Mutating a minibinder against an Enterobacterales TIM barrel, one step at a time

The target is the xylose isomerase domain protein TIM barrel from Enterobacterales.

Target sequence: MKIKGLTISNIAWNNDENDAVLNILKKHGINALEVAPAKVVNNIQDFSDEEVFLYKNKMNDAGIVISSMQALLFGGPAGSIFGNKEESDAIQFHLSKIIHMAGLLGAERLVFGSPKNRLKNHISFNQAVEIAANFFRPLAVQAHNVGTMICIEPNPVYYGCDFVTDSEEAIELVNEINKPGFGVHLDLAGLRLSKEDVYKRISLLNTGIAHFHISEKDLAPIGIDIEAHKLACEGFKNASYQGWLSIEMKRSETPLQDIDASISLVKEMYRSILC

Starting binder, a minibinder: MFRSFRRLNPREYSEAEMEALYERYLELAREEGRRPTLSLEDFKDLLSFFGKFLTPDEFLEYLGENFIR

A model of the two together, with the target as the first chain:
Amino acid sequence: MKIKGLTISNIAWNNDENDAVLNILKKHGINALEVAPAKVVNNIQDFSDEEVFLYKNKMNDAGIVISSMQALLFGGPAGSIFGNKEESDAIQFHLSKIIHMAGLLGAERLVFGSPKNRLKNHISFNQAVEIAANFFRPLAVQAHNVGTMICIEPNPVYYGCDFVTDSEEAIELVNEINKPGFGVHLDLAGLRLSKEDVYKRISLLNTGIAHFHISEKDLAPIGIDIEAHKLACEGFKNASYQGWLSIEMKRSETPLQDIDASISLVKEMYRSILC
Amino acid sequence: MFRSFRRLNPREYSEAEMEALYERYLELAREEGRRPTLSLEDFKDLLSFFGKFLTPDEFLEYLGENFIR
């Protein structure tokens, strides 16, 4: 059993910093990226297959494969999957376009976080699960067909989320959808903020984990909650997870320095499960 | 092909209409000597989304491009 390796989300830098960051990735032997769709094309609301292939080829020429995508709704429609028909249809249509992009890029996992776009408010959890399942099922069929998977990310109440706020709720939704194109994403800081046992959750879910973010609270550079990283590493030693470990941090005031340091620290802390 | 999905069409399909359209999809594959890849259940799920934006003929064209091997 083997974890695929480290990847890193490009939300940590601006596109004009790509060349500098690619040099840092090459230095560390990182050959994969997780990408925000809005950074792949000029206009996320109107793009061509050719634009997507140009991006993929540029990354592939630099020795980089596209492992995954996140920030799927950035630059897209406002509203909620629980909103009126116009709002939910617009989000569904947008996600269908992103799934198409993922197929062209070869991205194997699509992280659906978007806590603001899934506030259930007064809808009961059971009603919300039913609505969300009907919303995602057609997208899950499309995703599987193009070689990808939508991965629901639990977002803790701390970030203002009220639907799928922990891994248990994520499992309930995934089970209701019951499609190979839809799975569970886990975020390390998210597990901590929801007060879930990191070691137990990772080791018990095992192959039920579709994608994983190595992260800090508020998407800070890596290196604050050292204990959480130790627990995660131990959890993965007792699991058969074969996906990517994706570093997720927002762009800091010193992005190149913080990206370089964060990758170095992750390689050290997770070395026993990385080749 | 994806750019042609700009039209919004809020059509709903009866069970009989969905099954009839599924049979047309199966016939498309047979006529080409190829294998259909969708179960009826997955076909209905896709139709619940794509039926909003595509006519039946446009949807079958999409399926022929993506769900026949």

Every structure and every binding outcome described here was computed, not measured in a lab.

1. Is binding gained or reduced with L46->R? L46 sits on the binder's helix 2, where its greasy side chain packs against V141, on a helix of the target. The mutation swaps it for a long, positively charged arginine. Result: Reduced, and by a large margin, according to the prediction. The starting design remains the running best. The model no longer settles on a trustworthy placement for the binder, so there are no new contacts to read. A likely reason is that a charged side chain is a poor replacement for a hydrophobic one against valine.

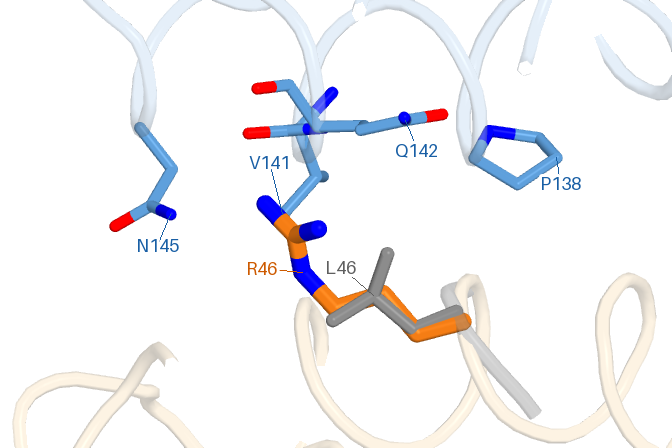
L46->R, laid onto the earlier design's pose, near target residues P138, V141, Q142 and N145; the old side chain is gray, the new one orange and the target's residues blue. Each close-up shows one of several predicted models, with close polar atoms joined by dashes; the text counts only contacts that most of the models share.

2. Is this binder a worse binder after K52->S than the running best is? K52, also on helix 2, forms a salt bridge with the target's D89, packs against it, and hydrogen-bonds to Q92. It also lies near K85, a like charge. Serine is short and uncharged. Result: Yes, it is predicted to bind much worse, and the running best is unchanged. The modelled complex loses its confident arrangement. Serine cannot make a salt bridge with D89, which probably matters more than the relief of moving a positive charge away from K85.

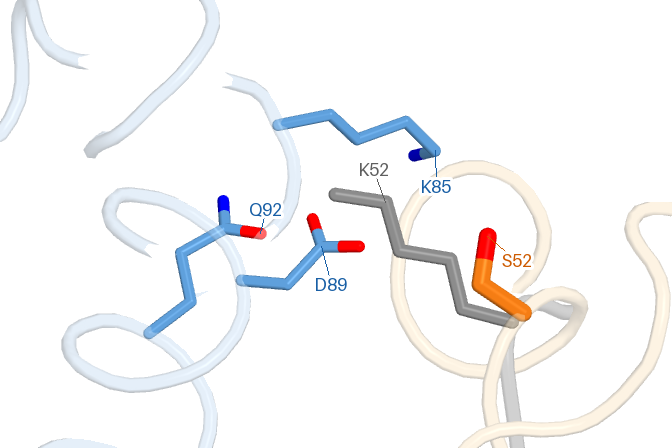
K52->S beside target residues K85, D89 and Q92.

3. Is D42->Q deleterious to binding of the target? D42 is on helix 2, packing on the target's V141 and forming a salt bridge with K179, which lies in a target loop. Glutamine is polar but carries no charge. Result: Yes, strongly deleterious in the prediction, so the running best stays put. No reliable pose comes out for the variant. The likely cost is the lost negative charge: glutamine can still hydrogen-bond, but it cannot pair with K179 as a charged partner.

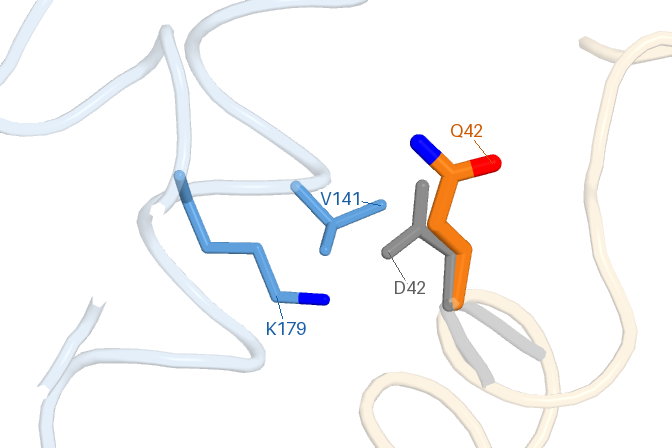
D42->Q, laid onto the earlier design's pose, with target residues V141 and K179.

4. Where does the N66->T variant land relative to the running best? N66 is on helix 3, near the binder's C-terminal end. Its backbone, not its side chain, hydrogen-bonds to the target's N145. Result: Well below it, by prediction, and the running best holds. The model cannot place this binder with confidence. The old contact offers only a partial explanation, since threonine has a backbone too. One possibility is that threonine, whose side chain branches close to the backbone, suits a helix less well and disturbs the local shape.

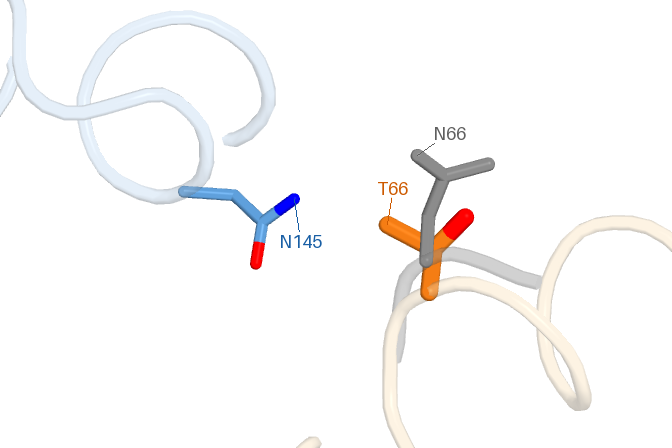
N66->T next to target residue N145.

5. Does D45->Y render the binder less effective at binding the target? D45, on helix 2, packs on the target's R137 and forms a salt bridge with K179. Tyrosine is large, aromatic and uncharged. Result: Yes, far less effective in the prediction; the running best does not change. The interface is no longer modelled with any certainty. D45 faces two positively charged target residues, so removing its negative charge is the probable problem, and tyrosine's extra bulk may add to it.

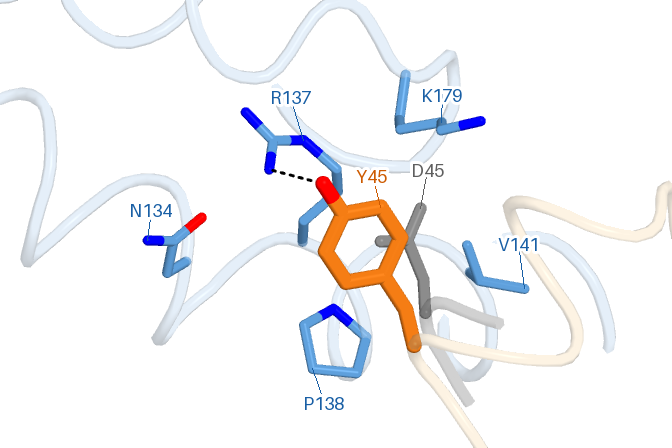
D45->Y among target residues N134, R137, P138, V141 and K179.

6. What is the expected binding outcome of Y62->R? Y62 is on helix 3, at the fringe of the interface, where it only grazes the target's Q142. Arginine trades the aromatic ring for a flexible, charged chain. Result: Probably much diminished binding, so the running best is kept. The variant yields no dependable pose. So slight a contact does not account for so large a predicted loss. The tyrosine may matter more to the binder's own fold than to the target, but the contacts cannot show that.

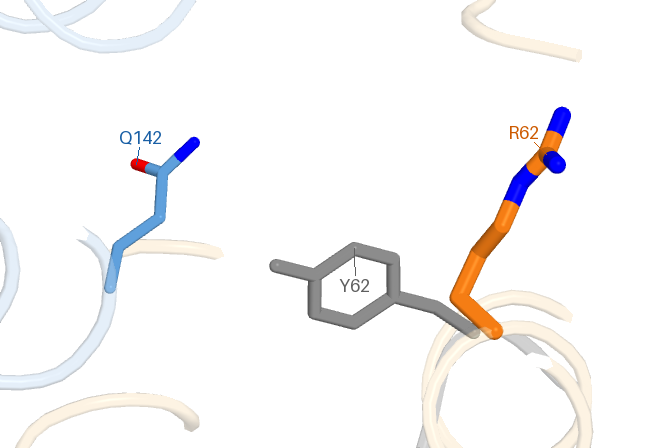
Y62->R, laid onto the earlier design's pose, near target residue Q142.

7. Is binding gained or reduced with F49->N? F49, on helix 2, packs on four target residues: Q92, F93, S96 and P138. Asparagine is smaller and polar. Result: Reduced, heavily, as far as the model can tell, and the running best stands. The computed complex falls apart into uncertainty. The simplest inference is that asparagine lacks the size and greasiness to fill the space that the phenylalanine ring occupies beside F93 and P138.

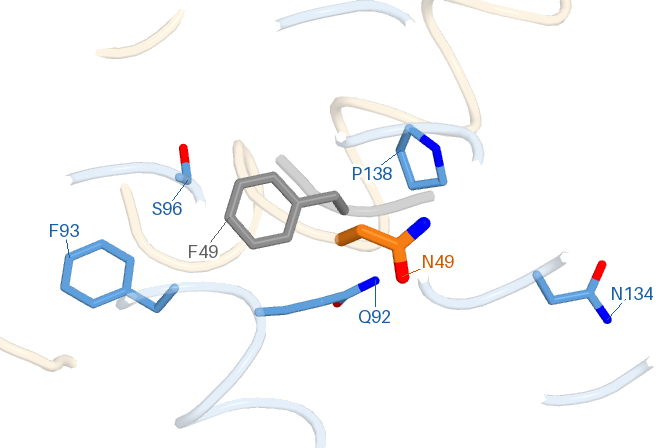
F49->N surrounded by target residues Q92, F93, S96, N134 and P138.

8. Is this binder a worse binder after L38->K than the running best is? L38 lies in a binder loop and makes only marginal contact with the target's V141. Lysine brings a positive charge to that spot. Result: Yes, it is predicted to bind far worse, and the running best is retained. The model finds no placement it can stand behind. A charged side chain is an unlikely match for valine, though the contact was so light that this can be only part of the story.

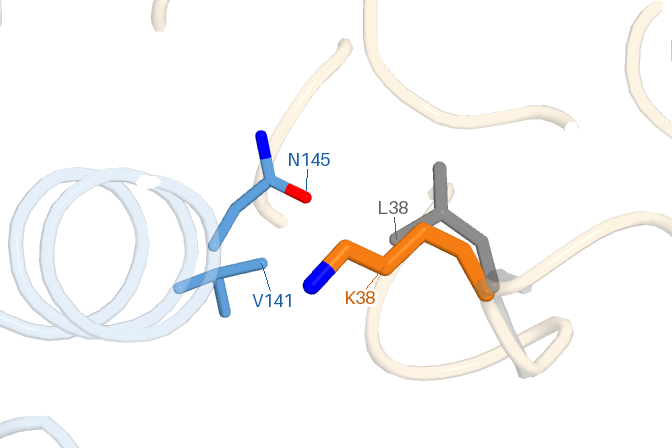
L38->K, laid onto the earlier design's pose, with target residues V141 and N145.

9. Is M1->V deleterious to binding of the target? M1 is the first residue of the binder, in a loop, with no lasting contact to the target. Valine is also hydrophobic, but shorter. Result: Yes, deleterious in the prediction, though less drastically than the mutations before it. The running best is still the starting design. V1 now lightly touches the target's H100, while the backbone hydrogen bond from N66 to N145 disappears. That loss may contribute to the drop, but the contacts do not reveal how a change at position 1 would cause it.

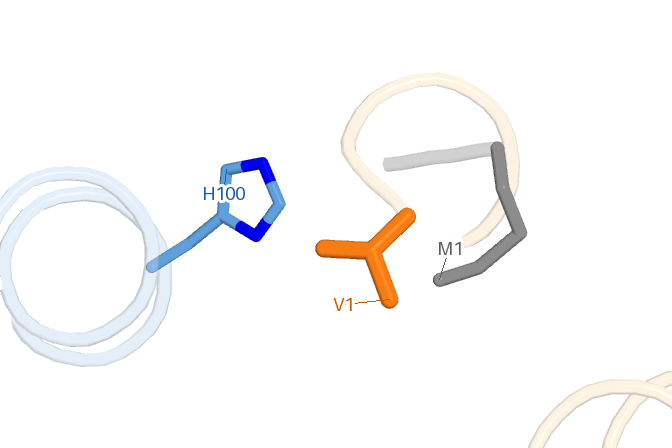
M1->V near target residue H100.

10. Where does the F2->Q/P10->K/F49->N variant land relative to the running best? F2, in a loop, packs on the target's S96 and K97. P10, also in a loop, scarcely meets K85. F49 on helix 2 packs on Q92, F93, S96 and P138. All three become polar or charged. Result: Far below it, by prediction, and the running best is unchanged. No convincing complex is modelled. F49->N alone was already predicted to be very damaging, so it may account for much of this; the shares of F2->Q and P10->K cannot be separated.

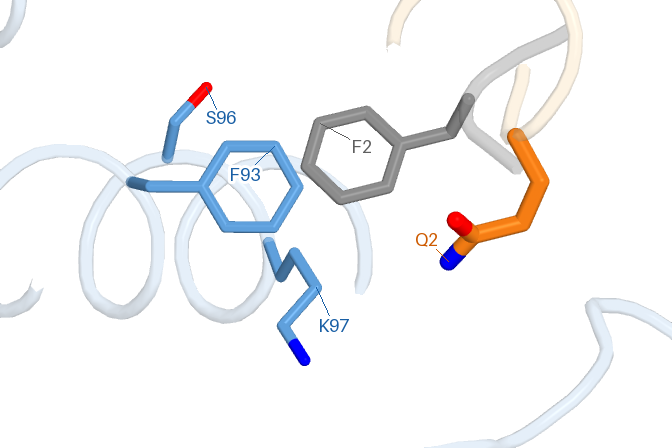
F2->Q, laid onto the earlier design's pose, beside target residues F93, S96 and K97.

11. Does P10->I render the binder less effective at binding the target? P10 sits in a loop, with no more than a faint contact to the target's K85. Isoleucine is hydrophobic like proline, but lacks the ring that locks proline's backbone. Result: No, more effective, the model predicts. This variant becomes the running best, and I10 is carried forward. The new residue has no steady contact with the target, so the contacts don't explain the gain. An effect on the loop's own shape is possible, but unproven.

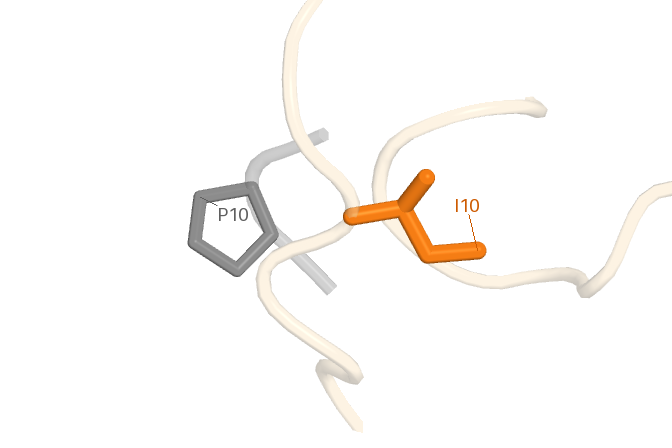
P10->I, with the old binder laid onto the new pose; no target residue is close enough to be drawn.

12. What is the expected binding outcome of K52->I? In the new running best, K52 still pairs with the target's D89, hydrogen-bonds to Q92 and lies near K85. Isoleucine has bulk, unlike the serine tried earlier, but no charge. Result: Probably greatly diminished binding; the running best stays as it was. Again the modelled pose cannot be trusted. Serine and isoleucine differ in size and greasiness yet share the lack of a positive charge, which suggests that the charge facing D89 is what counts.

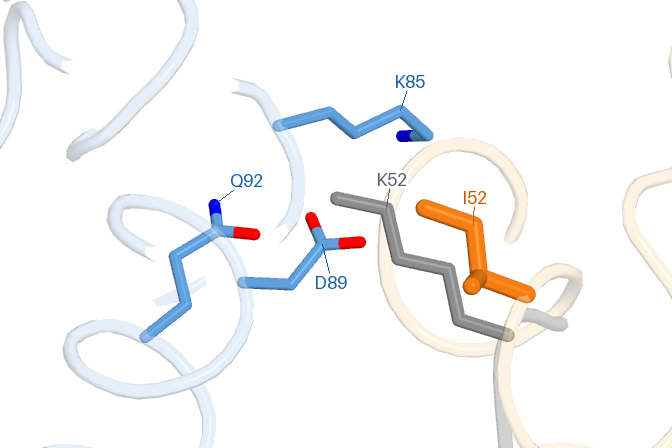
K52->I with target residues K85, D89 and Q92.

13. Is binding gained or reduced with D45->K? D45 packs on the target's R137 and forms a salt bridge with K179. Lysine reverses its charge. Result: Reduced, by a wide margin in the prediction, and the running best remains. The binder's position on the target becomes unclear. Lysine would bring a positive charge towards two others, where repulsion is likely. Together with D45->Y, this fits the idea that the spot needs a negative charge.

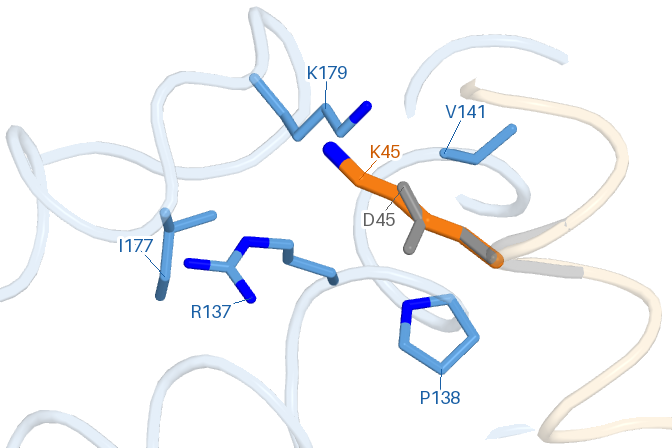
D45->K, laid onto the earlier design's pose, among target residues R137, P138, V141, I177 and K179.

14. Is this binder a worse binder after S4->Y/R7->I/K52->R than the running best is? S4, in a loop, just brushes the target's F93. R7, in the same loop, forms a salt bridge with D89. K52 on helix 2 also pairs with D89, packs on it and hydrogen-bonds to Q92. Result: Yes, much worse by prediction, so the running best is kept. R52 keeps the salt bridge and the hydrogen bond but not the packing, while Y4 and I7 have no steady contact. Losing R7's charge may hurt, but the three mutations came together and the blame can't be divided.

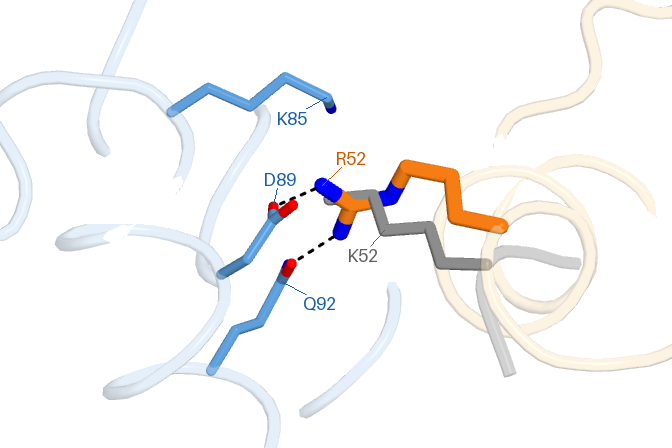
K52->R with target residues K85, D89 and Q92.

15. Is F67->Y deleterious to binding of the target? F67 is in the loop at the binder's C-terminal end, packing on the target's V141 and N145. Tyrosine keeps the aromatic ring and adds a hydroxyl group. Result: No; it is advantageous in the prediction. The variant becomes the running best, now with I10 and Y67. Y67 still packs on N145 but no longer on V141, so the contacts alone don't explain the gain. Perhaps the polar hydroxyl is simply more at ease near a polar asparagine.

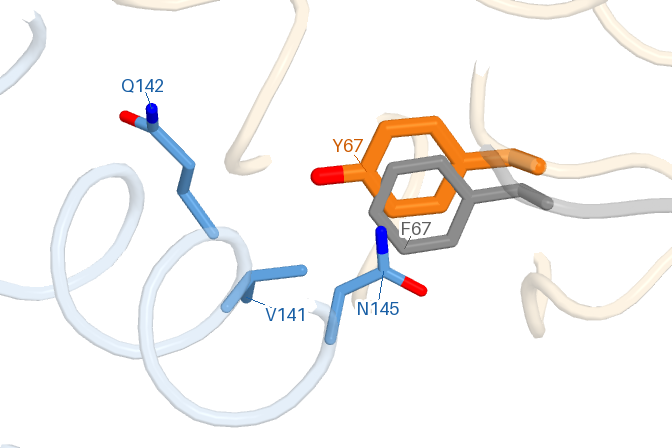
F67->Y near target residues V141, Q142 and N145.

16. Where does the F5->M/F53->Y/N66->E variant land relative to the running best? F5, in a loop, and F53, on helix 2, both pack on the target's F93. N66 on helix 3 makes its backbone hydrogen bond to N145. Result: Above it, the model predicts, so all three mutations are carried forward in a new running best. M5 and Y53 still pack on F93, and E66 keeps the backbone bond. Elsewhere, the unchanged R3 gains a salt bridge with D46 and both packing and a side-chain hydrogen bond to the backbone of F47. Those gains may help, but no single mutation can be credited.

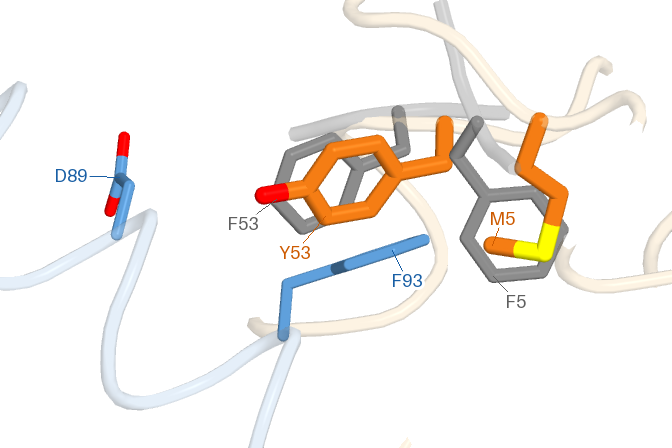
F5->M and F53->Y around target residues D89 and F93.

17. Does R3->D/R7->P/Y25->F render the binder less effective at binding the target? R3, in a loop, has its salt bridge with the target's D46, its hydrogen bond to the backbone of F47, and packing on F47 and S48. R7 pairs with D89 despite lying near K85. Y25, on helix 1, has no steady target contact. Result: Yes, less effective by prediction, and the running best is unchanged. D3 now sits near D46, a like charge, and P7 and F25 make no steady contact. Hydrogen bonds to N145 from E66's backbone and from R69 vanish too. Swapping attraction for repulsion at D46 is a plausible cause, but the mutations weren't tested apart.

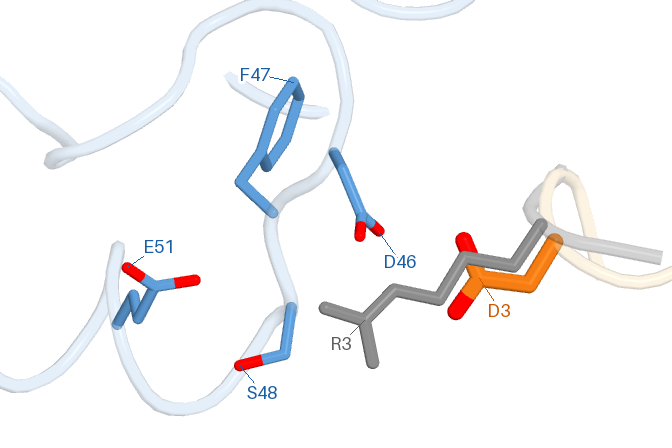
R3->D near target residues D46, F47, S48 and E51.

The overall best is the design from step 16, which carries P10->I, F67->Y, F5->M, F53->Y and N66->E and is predicted to bind far better than the start.

Final binder: MFRSMRRLNIREYSEAEMEALYERYLELAREEGRRPTLSLEDFKDLLSFFGKYLTPDEFLEYLGEEYIR

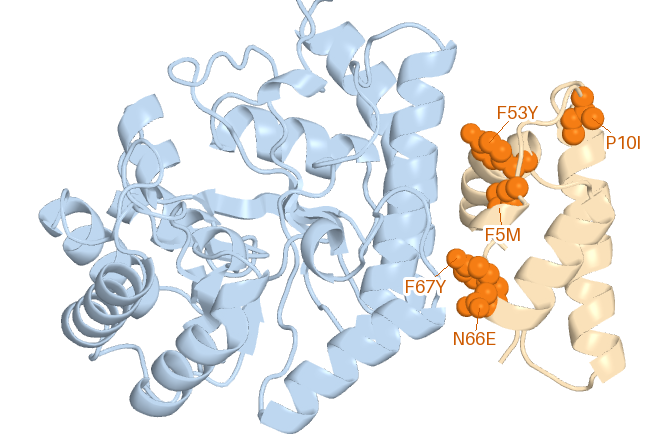
The whole final complex, with the target in pale blue, the binder in pale orange, and the side chains that differ from the start as orange spheres.

What this target wants from a binder

The predictions favor a helix 2 that matches the target's charges and greasy patches side by side. Positions 42 and 45 face K179, with R137 also beside 45, and both do best with aspartate: losing the charge at 42, or losing or reversing it at 45, is predicted to be very costly. Position 52 calls for a positive charge opposite D89, as uncharged serine and isoleucine both fail. Lysine is the safe choice, since arginine was tried only alongside other changes.

Between those charges, the interface favors hydrophobic side chains. Position 46 suits leucine against V141, and arginine there is predicted to fare badly. Position 49 suits a large aromatic ring among Q92, F93, S96 and P138, and asparagine is a poor substitute. Around F93, methionine at 5 and tyrosine at 53 are accepted in the best design, though their separate effects are unknown. Phenylalanine at 2 packs on the same region, but its replacement was tested only in company.

In the N-terminal loop, arginines at 3 and 7 pair with D46 and D89. Keeping them is sensible, though the evidence comes from combined mutations. At the C-terminal end, tyrosine at 67 is favored over phenylalanine near N145. Position 66 reaches N145 through its backbone, so its side chain matters indirectly: threonine does badly, while glutamate is tolerated as part of a group.

What to avoid, then, is a positive charge facing R137 and K179, a negative one facing D46, and polar or charged replacements in the greasy patches. Light contact is no license to mutate freely, either: changes at 1, 38 and 62 are all predicted to hurt, while isoleucine at 10 helps without touching the target.